# Editing a minibinder against a Chloroflexota protein

The starting design is a helical minibinder of 75 residues, aimed at a pyridoxamine 5'-phosphate oxidase N-terminal domain-containing protein from Chloroflexota.

Target sequence: MAEMTREEVDVYLDSHGGYAVLSTIGKDGYPHAVPLGFFRSGDEVVLPVRGQRKVNIGRNPKVAVTVESGRTMKELKGVVIRGDATLVEDPAAVLELVREGARRRGTPEDQLPTTTRTGMAYVRVRPRKIASWDNTKA

Starting design: GDSPEEIQAKMKQVVLDLLAGEAPNPEEQVRVAEAAGSPRLLEAVRIAIEAKQNDTDNDESDEAKMVLYLWLRAN

Co-folded model of the target and the binder:
């Protein structure tokens, strides 16, 4: 099973469609995993968080982000990023990330959000280790 | 009315917005999910919208997001 180069990982993340599974470490030490939107910003991936995931990350910033695709074995592609999450809670910074995410999802500029709710946060995940697979490389 | 192709494209946008934690037009999101014709998908959309409005994150909303994820993977 062929691995991706870092450049190929970046291209894959940008072209994937913008959803991932975020894994966090709960209070009891067990993992918690849920699908969320994501987008790439620089060398990091950015995901919205609230509730238990926000609390988990505040306690323990070690996370995994899984991005995968493919409907048949020979088409399987994916990336698992293990990294450190940094919370972004400043309302102005959160609004800019909400707007950037919506823009990447195809929201027209005149329909982008102009406000966000209290308690909304994002995480920036800095990669520590990246695993990848690309079965289309035969 | 929207064609099946238009509903599919709008449904993709609905799911991506909800996974991003956004519900910019809840009434339209529900209408599109109803038109898509899957009761399980509609239920997941309603749960995800409610979770956003109430700022909740629990087992029910996590399950709903998994249904939305699986829809994206199938479509």
């Amino acid at each position: 099973m062929a691995e991706m180069t870092r450049e190929e990982v970046d291209v894959y993340l940008d072209s994937h469609g913008g959803y991932a599974v975020l894994s966090t470490i709960g209070k009891d030490g067990y993992p918690h995993a849920v699908p969320l939107g994501f987008f790439r910003s620089g060398d990091e991936v950015v995901l919205p968080v609230r509730g238990q995931r926000k609390v988990n990350i505040g306690r323990n910033p070690k996370v995994a982000v899984t991005v995968e695709s493919g409907r048949t074995m020979k088409e399987l592609k994916g990336v698992v990023i293990r990294g450190d999450a940094t919370l972004v809670e400043d309302p102005a910074a959160v609004l800019e990330l909400v707007r950037e995410g919506a823009r990447r999802r195809g929201t027209p500029e005149d329909q982008l959000p102009t406000t966000t709710r209290t308690g909304m946060a994002y995480v920036r995940v800095r990669p520590r280790k990246i695993a990848s697979w690309d079965n289309t490389k035969a | 009315g929207d064609s099946p192709e238009e509903i599919q494209a709008k449904m993709k946008q609905v799911v991506l917005d909800l996974l991003a934690g956004e519900a910019p037009n809840p009434e339209e999101q529900v209408r599109v999910a109803e038109a898509a014709g899957s009761p399980r998908l509609l239920e997941a959309v309603r749960i995800a919208i409610e979770a956003k409005q109430n700022d909740t994150d629990n087992d029910e909303s996590d399950e709903a997001k998994m249904v939305l994820y699986l829809w994206l993977r199938a479509n």

The binder lays its fourth helix across the target's strands, with Lys65, Met66 and Tyr69 around target Pro35, and Arg73 paired with target Glu68. From the first helix, Leu19 makes a backbone hydrogen bond to target Gly37. Binder aspartates form salt bridges with the target's Arg50, Arg53 and Arg105.

All structures and binding effects here are computed, not measured. Each design is compared with the parent sequence, the best one so far.

## Aspartate 17 to tryptophan, lysine 52 to glutamate

The sequence containing both edits is predicted to bind more tightly. Binder position 17 trades a salt bridge with target Arg105 for packing against target Ala102 and Pro113, nonpolar partners suited to an aromatic ring. Binder Lys52 sat near the like charge of target Arg117, whereas Glu52 pairs with both that arginine and Arg50. Either edit could be responsible, and both carry forward.

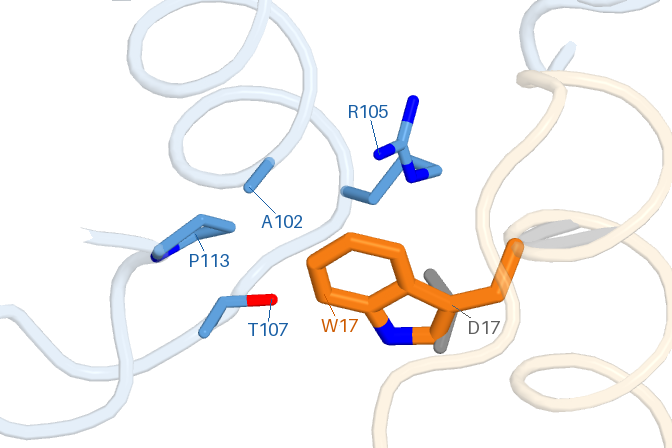
Aspartate 17 to tryptophan, with the old side chain gray, the new one orange, and target Ala102, Arg105, Thr107 and Pro113 blue. Each close-up shows one of several predicted models, with close polar atoms joined by dashes; the text goes by what most predictions agree on, which may be fewer bonds.

## Alanine 51 to glycine

This variant's predicted interaction keeps about the strength of the parent sequence's. Alanine and glycine both only graze target Arg50, so the methyl group probably adds little. Alanine stays.

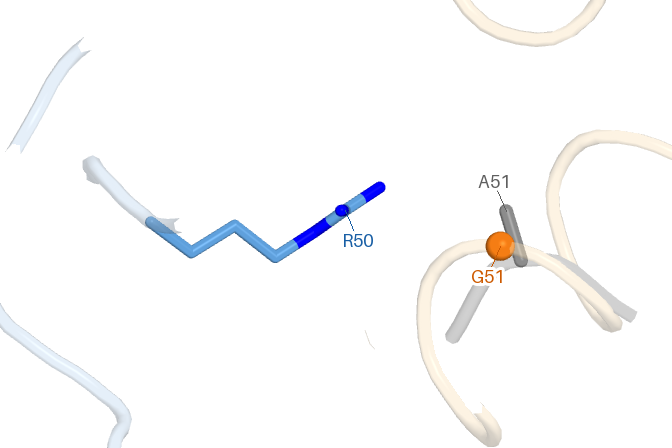
Alanine 51 to glycine, beside target Arg50.

## Glutamate 22 to isoleucine

The model says this loop edit weakens the interface. Isoleucine keeps glutamate's contact with target Val98 and adds Met120, but binder Asp55 loses its salt bridge to target Arg50, and binder Gln13 its hydrogen bond to target Arg105. Those losses may outweigh the gains, and the edit is dropped.

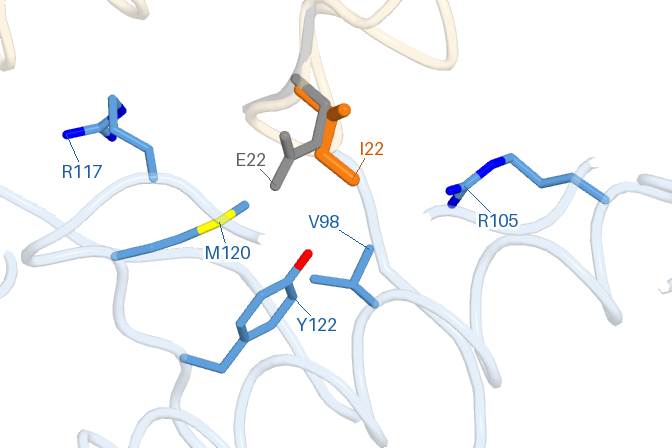
Glutamate 22 to isoleucine, near target Val98, Arg105 and Met120.

## Glutamine 13 to arginine, glutamate 22 to glutamine

With these edits, the sequence is expected to bind more loosely. Binder Gln13 hydrogen bonded to the backbone of target Arg105, while arginine finds no lasting partner. Binder Gln22 adds target Met120 to the existing Val98 contact. The two effects cannot be separated, and neither edit is kept.

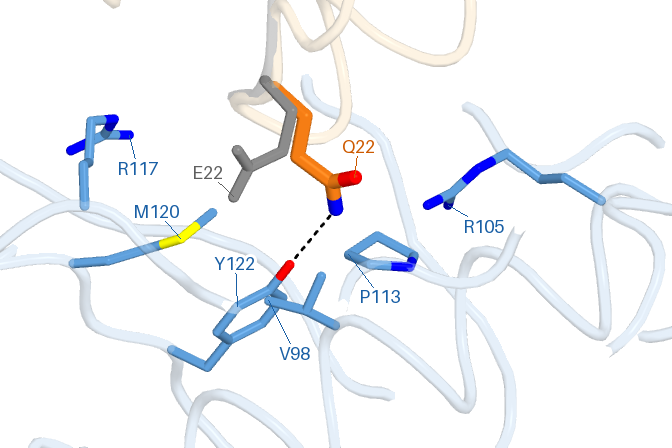
Glutamate 22 to glutamine, near target Val98, Arg105 and Met120.

## Tyrosine 69 to leucine, arginine 73 to tyrosine

The modelled interaction loses much of its strength. In the parent sequence, Tyr69 rests on target Tyr19, Val21 and Pro35, and both edited residues make polar contacts with target Glu68. The variant cannot be placed reliably on the target, so its contacts are unknown. Both edits are discarded.

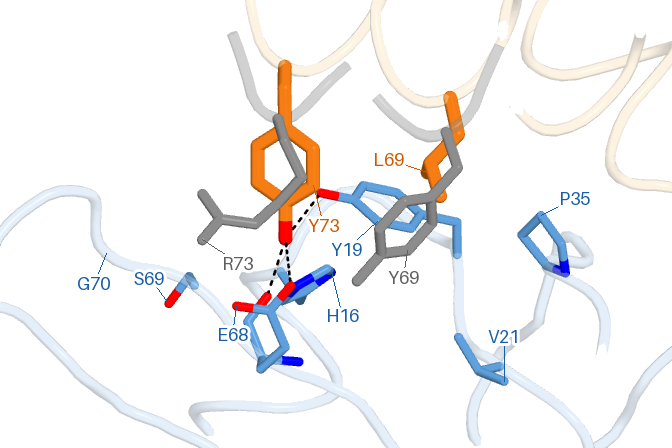
Tyrosine 69 to leucine and arginine 73 to tyrosine, with target Tyr19, Val21, Pro35 and Glu68.

## Leucine 16 to glutamate

The model says this edit greatly weakens the interface. Leucine lay against target Arg105, but glutamate merely brushes target Gly17. Binder Trp17 and Tyr69 also lose some packing, suggesting that a charge here unsettles the wider fit. Leucine remains.

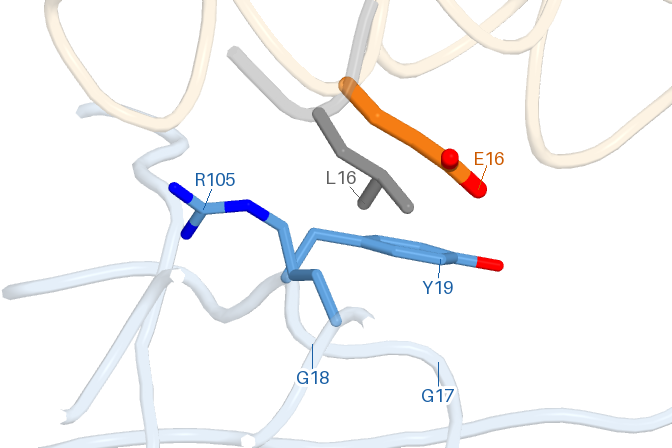
Leucine 16 to glutamate, with target Gly17, Tyr19 and Arg105.

## Leucine 19 to isoleucine, arginine 73 to lysine

The sequence containing this pair is predicted to bind far more loosely. In the parent sequence, Leu19 sits against target Leu36 and bonds to the Gly37 backbone, while Arg73 engages target Glu68 and Gly70. Isoleucine branches nearer the backbone and lysine offers fewer hydrogen bond donors, but with no trustworthy bound structure, these explanations are guesses. Neither edit is kept.

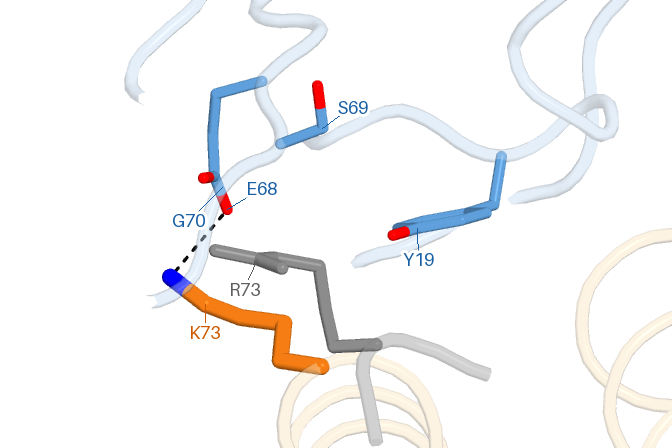
Arginine 73 to lysine, with target Tyr19, Glu68, Ser69 and Gly70.

## Arginine 73 to alanine

This variant's computed interaction is far weaker than that of the parent sequence. Alanine only skims target Tyr19 and Arg71, giving up the salt bridge to Glu68, the packing against Ser69 and the hydrogen bond to Gly70's backbone. Made alone, the edit suggests that arginine's reach and charged tip matter, and arginine stays.

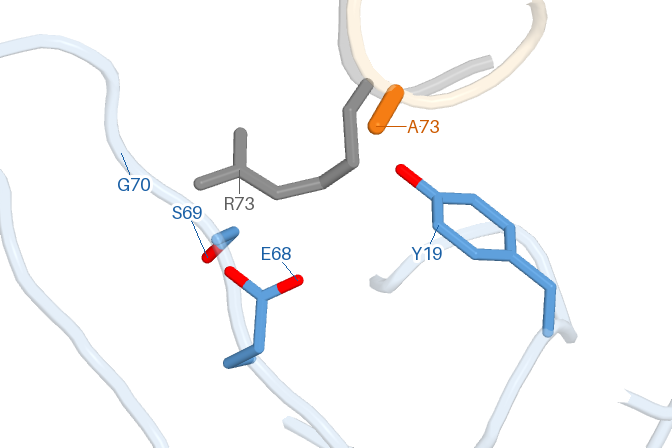
Arginine 73 to alanine, with target Tyr19, Glu68, Ser69 and Gly70.

## Methionine 66 to tryptophan

The model says this edit strengthens the interface. Methionine packed only against target Pro35, whereas tryptophan also covers Val21, Ala33 and Val34 and hydrogen bonds to the Ala33 backbone. A broad ring with an NH donor appears well suited to this nonpolar strand surface. Trp66 joins the parent sequence.

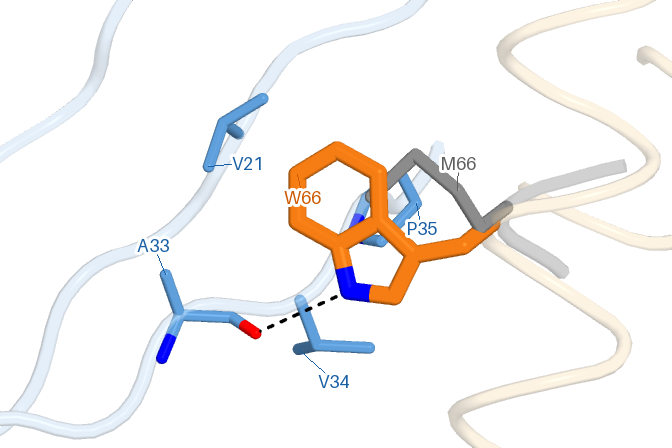
Methionine 66 to tryptophan, with target Val21, Ala33, Val34 and Pro35.

## Alanine 74 to glycine

The sequence containing this edit is predicted to bind about as tightly as before. Either residue hydrogen bonds to target Arg71 through its own backbone, which probably makes the side chain dispensable. Alanine is retained.

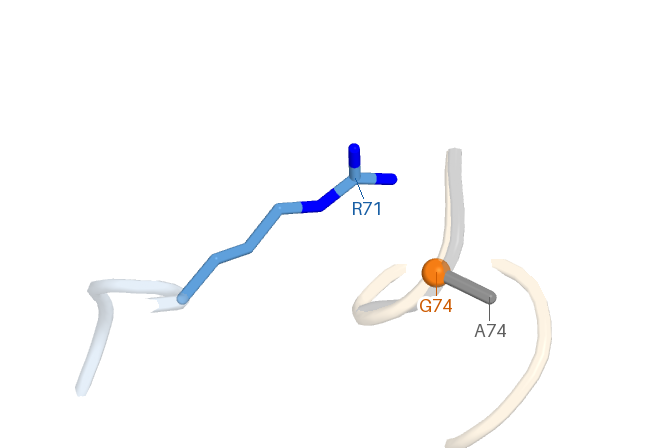
Alanine 74 to glycine, beside target Arg71.

## Asparagine 75 to aspartate

The predicted interaction holds roughly the same strength. Asparagine hardly reached target Arg71, while aspartate lies against it and forms a salt bridge. An ion pair at the chain's end may be too mobile to add much, and the edit is not kept.

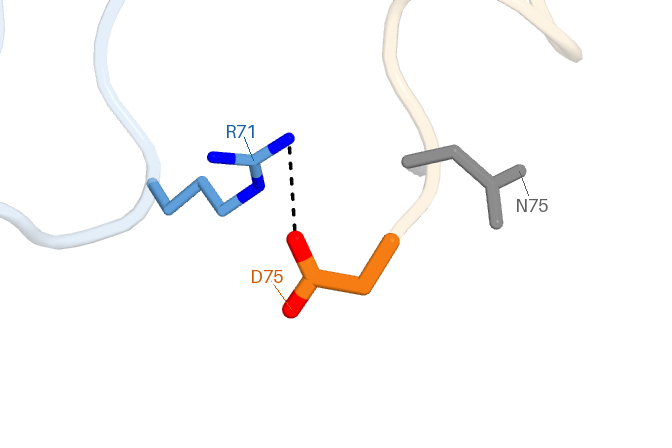
Asparagine 75 to aspartate, beside target Arg71.

## Alanine 20 to leucine

The model says this edit leaves the interface about as strong. Leucine turns alanine's glancing contacts with target Gly37 and Arg105 into fuller packing. There seems to be room for bulk but little reward, so alanine stays.

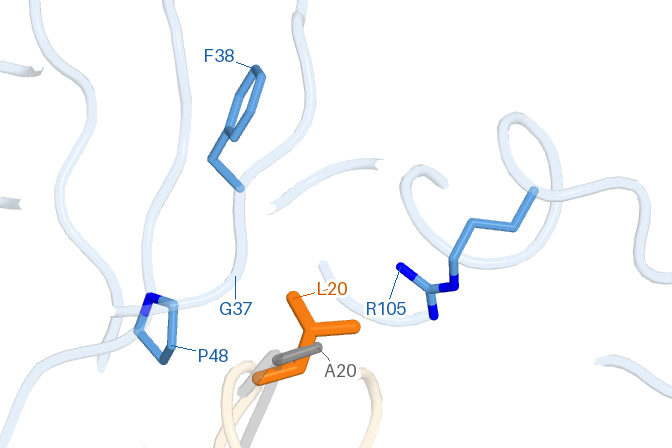
Alanine 20 to leucine, among target Gly37, Phe38, Pro48 and Arg105.

## Aspartate 62 to histidine, leucine 72 to glutamine

This sequence is expected to bind more loosely. Binder His62 still touches target Val34 but lacks aspartate's salt bridge to Arg53. Binder Gln72 meets target Tyr19 as leucine did, with a more polar side chain. Either change could be costly, and both are dropped.

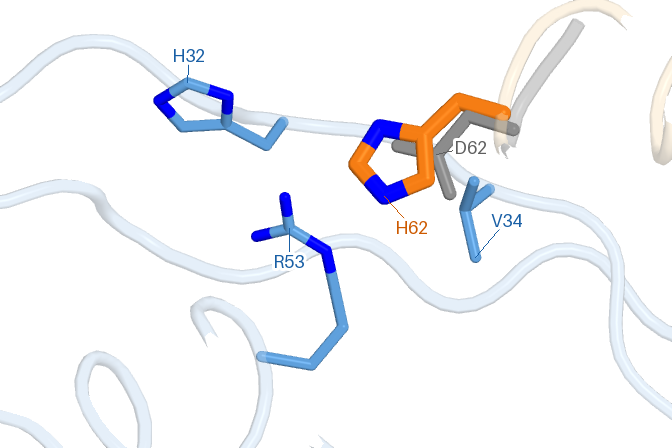
Aspartate 62 to histidine, with target His32, Val34 and Arg53.

## Glutamate 52 to arginine, tryptophan 66 to alanine

The computed interaction loses a great deal of strength. Binder Arg52 replaces salt bridges to target Arg50 and Arg117 with a like charge beside them. Binder Ala66 gives up tryptophan's broad coverage and scarcely reaches target Pro35. Repulsion and lost packing may both contribute, and the parent sequence stands.

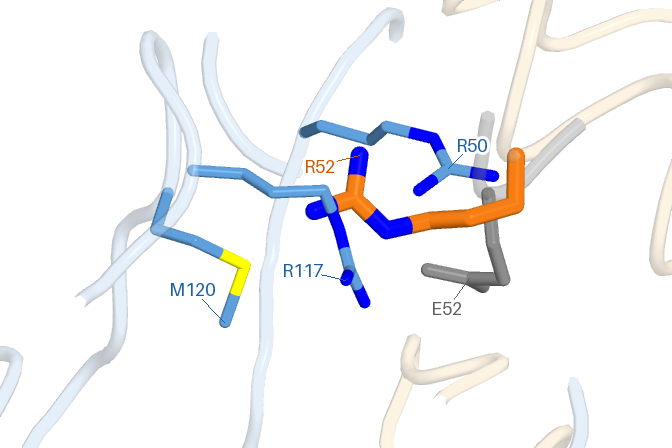
Glutamate 52 to arginine, with target Arg50, Arg117 and Met120.

## Glutamate 22 to lysine

In the model, this charge reversal leaves the interface's strength largely intact. Glutamate's salt bridge to target Arg105, present in the current parent sequence, gives way to lysine packing against target Met120. The trade looks even, and glutamate stays.

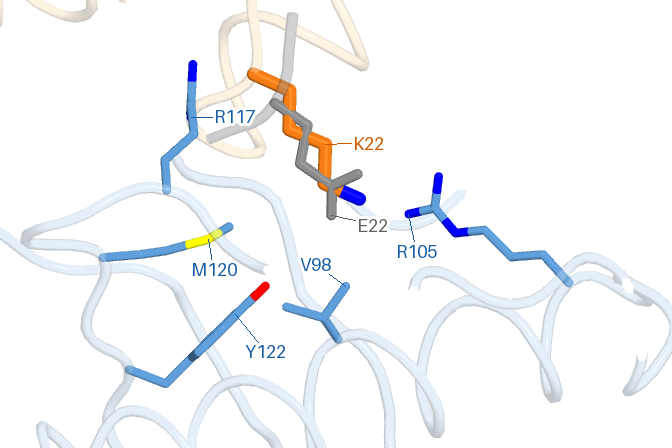
Glutamate 22 to lysine, near target Val98, Arg105 and Met120.

## Glutamate 52 to isoleucine

The sequence containing this edit is predicted to bind more tightly. Isoleucine gives up the salt bridges to target Arg50 and Arg117 and only grazes them, while binder Glu22 shifts from target Arg105 to Met120. These contacts do not readily explain the gain. Ile52 carries forward.

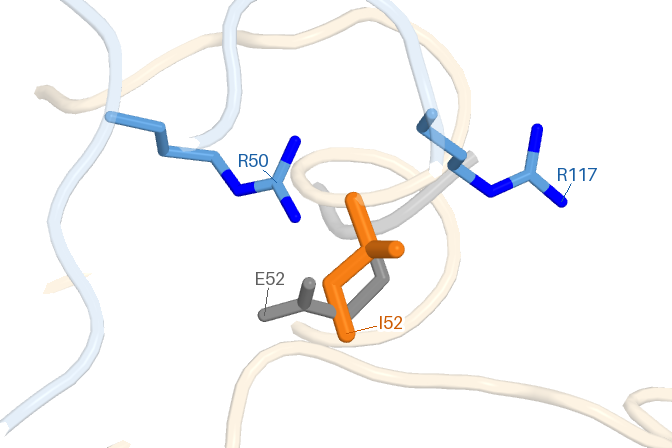
Glutamate 52 to isoleucine, with target Arg50 and Arg117.

## Aspartate 62 to glutamate, arginine 73 to histidine

This variant's predicted interaction loses strength against the parent sequence. Binder Glu62 keeps the negative charge yet loses the salt bridge to target Arg53, perhaps because it is longer. Binder His73 reduces arginine's network to a hydrogen bond with target Glu68. Either could account for the drop, and neither is kept.

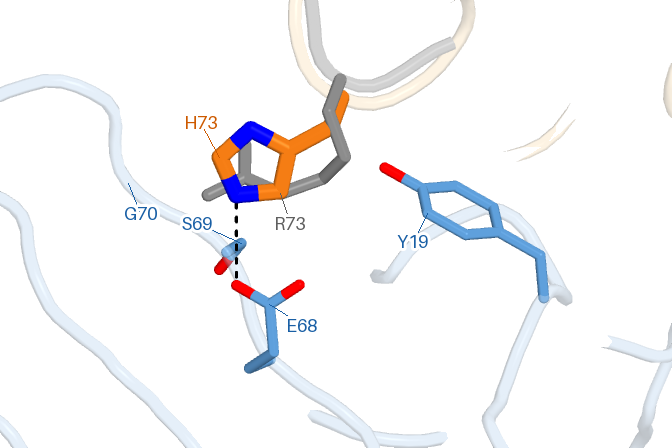
Arginine 73 to histidine, with target Tyr19, Glu68, Ser69 and Gly70.

## What this target wants

The best design combines aspartate 17 to tryptophan, lysine 52 to isoleucine and methionine 66 to tryptophan, and its predicted binding is far better than the starting design's.

Final design: GDSPEEIQAKMKQVVLWLLAGEAPNPEEQVRVAEAAGSPRLLEAVRIAIEAIQNDTDNDESDEAKWVLYLWLRAN

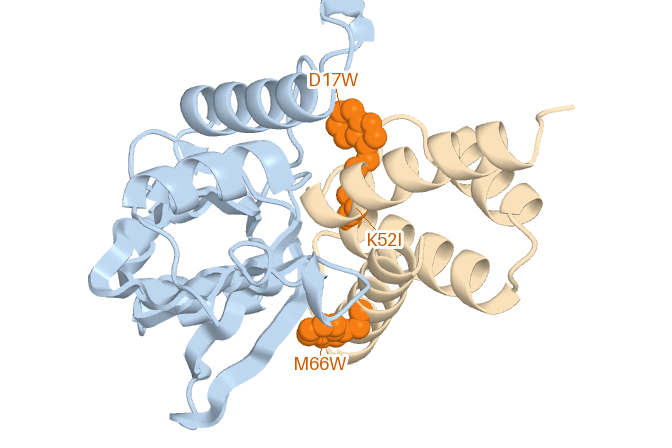
The final complex, with the target pale blue, the binder pale orange and the changed side chains as orange spheres.

The predictions favor large aromatics over the target's Val21 and Pro35, supplied by binder Trp66 and Tyr69, though only position 66 is tested alone. They strongly favor binder Arg73 facing target Glu68, since every design replacing it does worse. On the binder's first helix, they favor nonpolar Leu16 over a charged glutamate. Evidence from paired edits is less direct, but supports packing from binder Trp17, Leu19 and Leu72, and a short acid at binder position 62 facing target Arg53.

At binder position 52, beside two target arginines, isoleucine is preferred to glutamate, and a positive charge is probably best avoided. So is isoleucine at binder position 22, although lysine is tolerated there. Extra contacts at binder positions 20 and 75 bring no clear predicted gain, so a new salt bridge or added bulk is not enough by itself.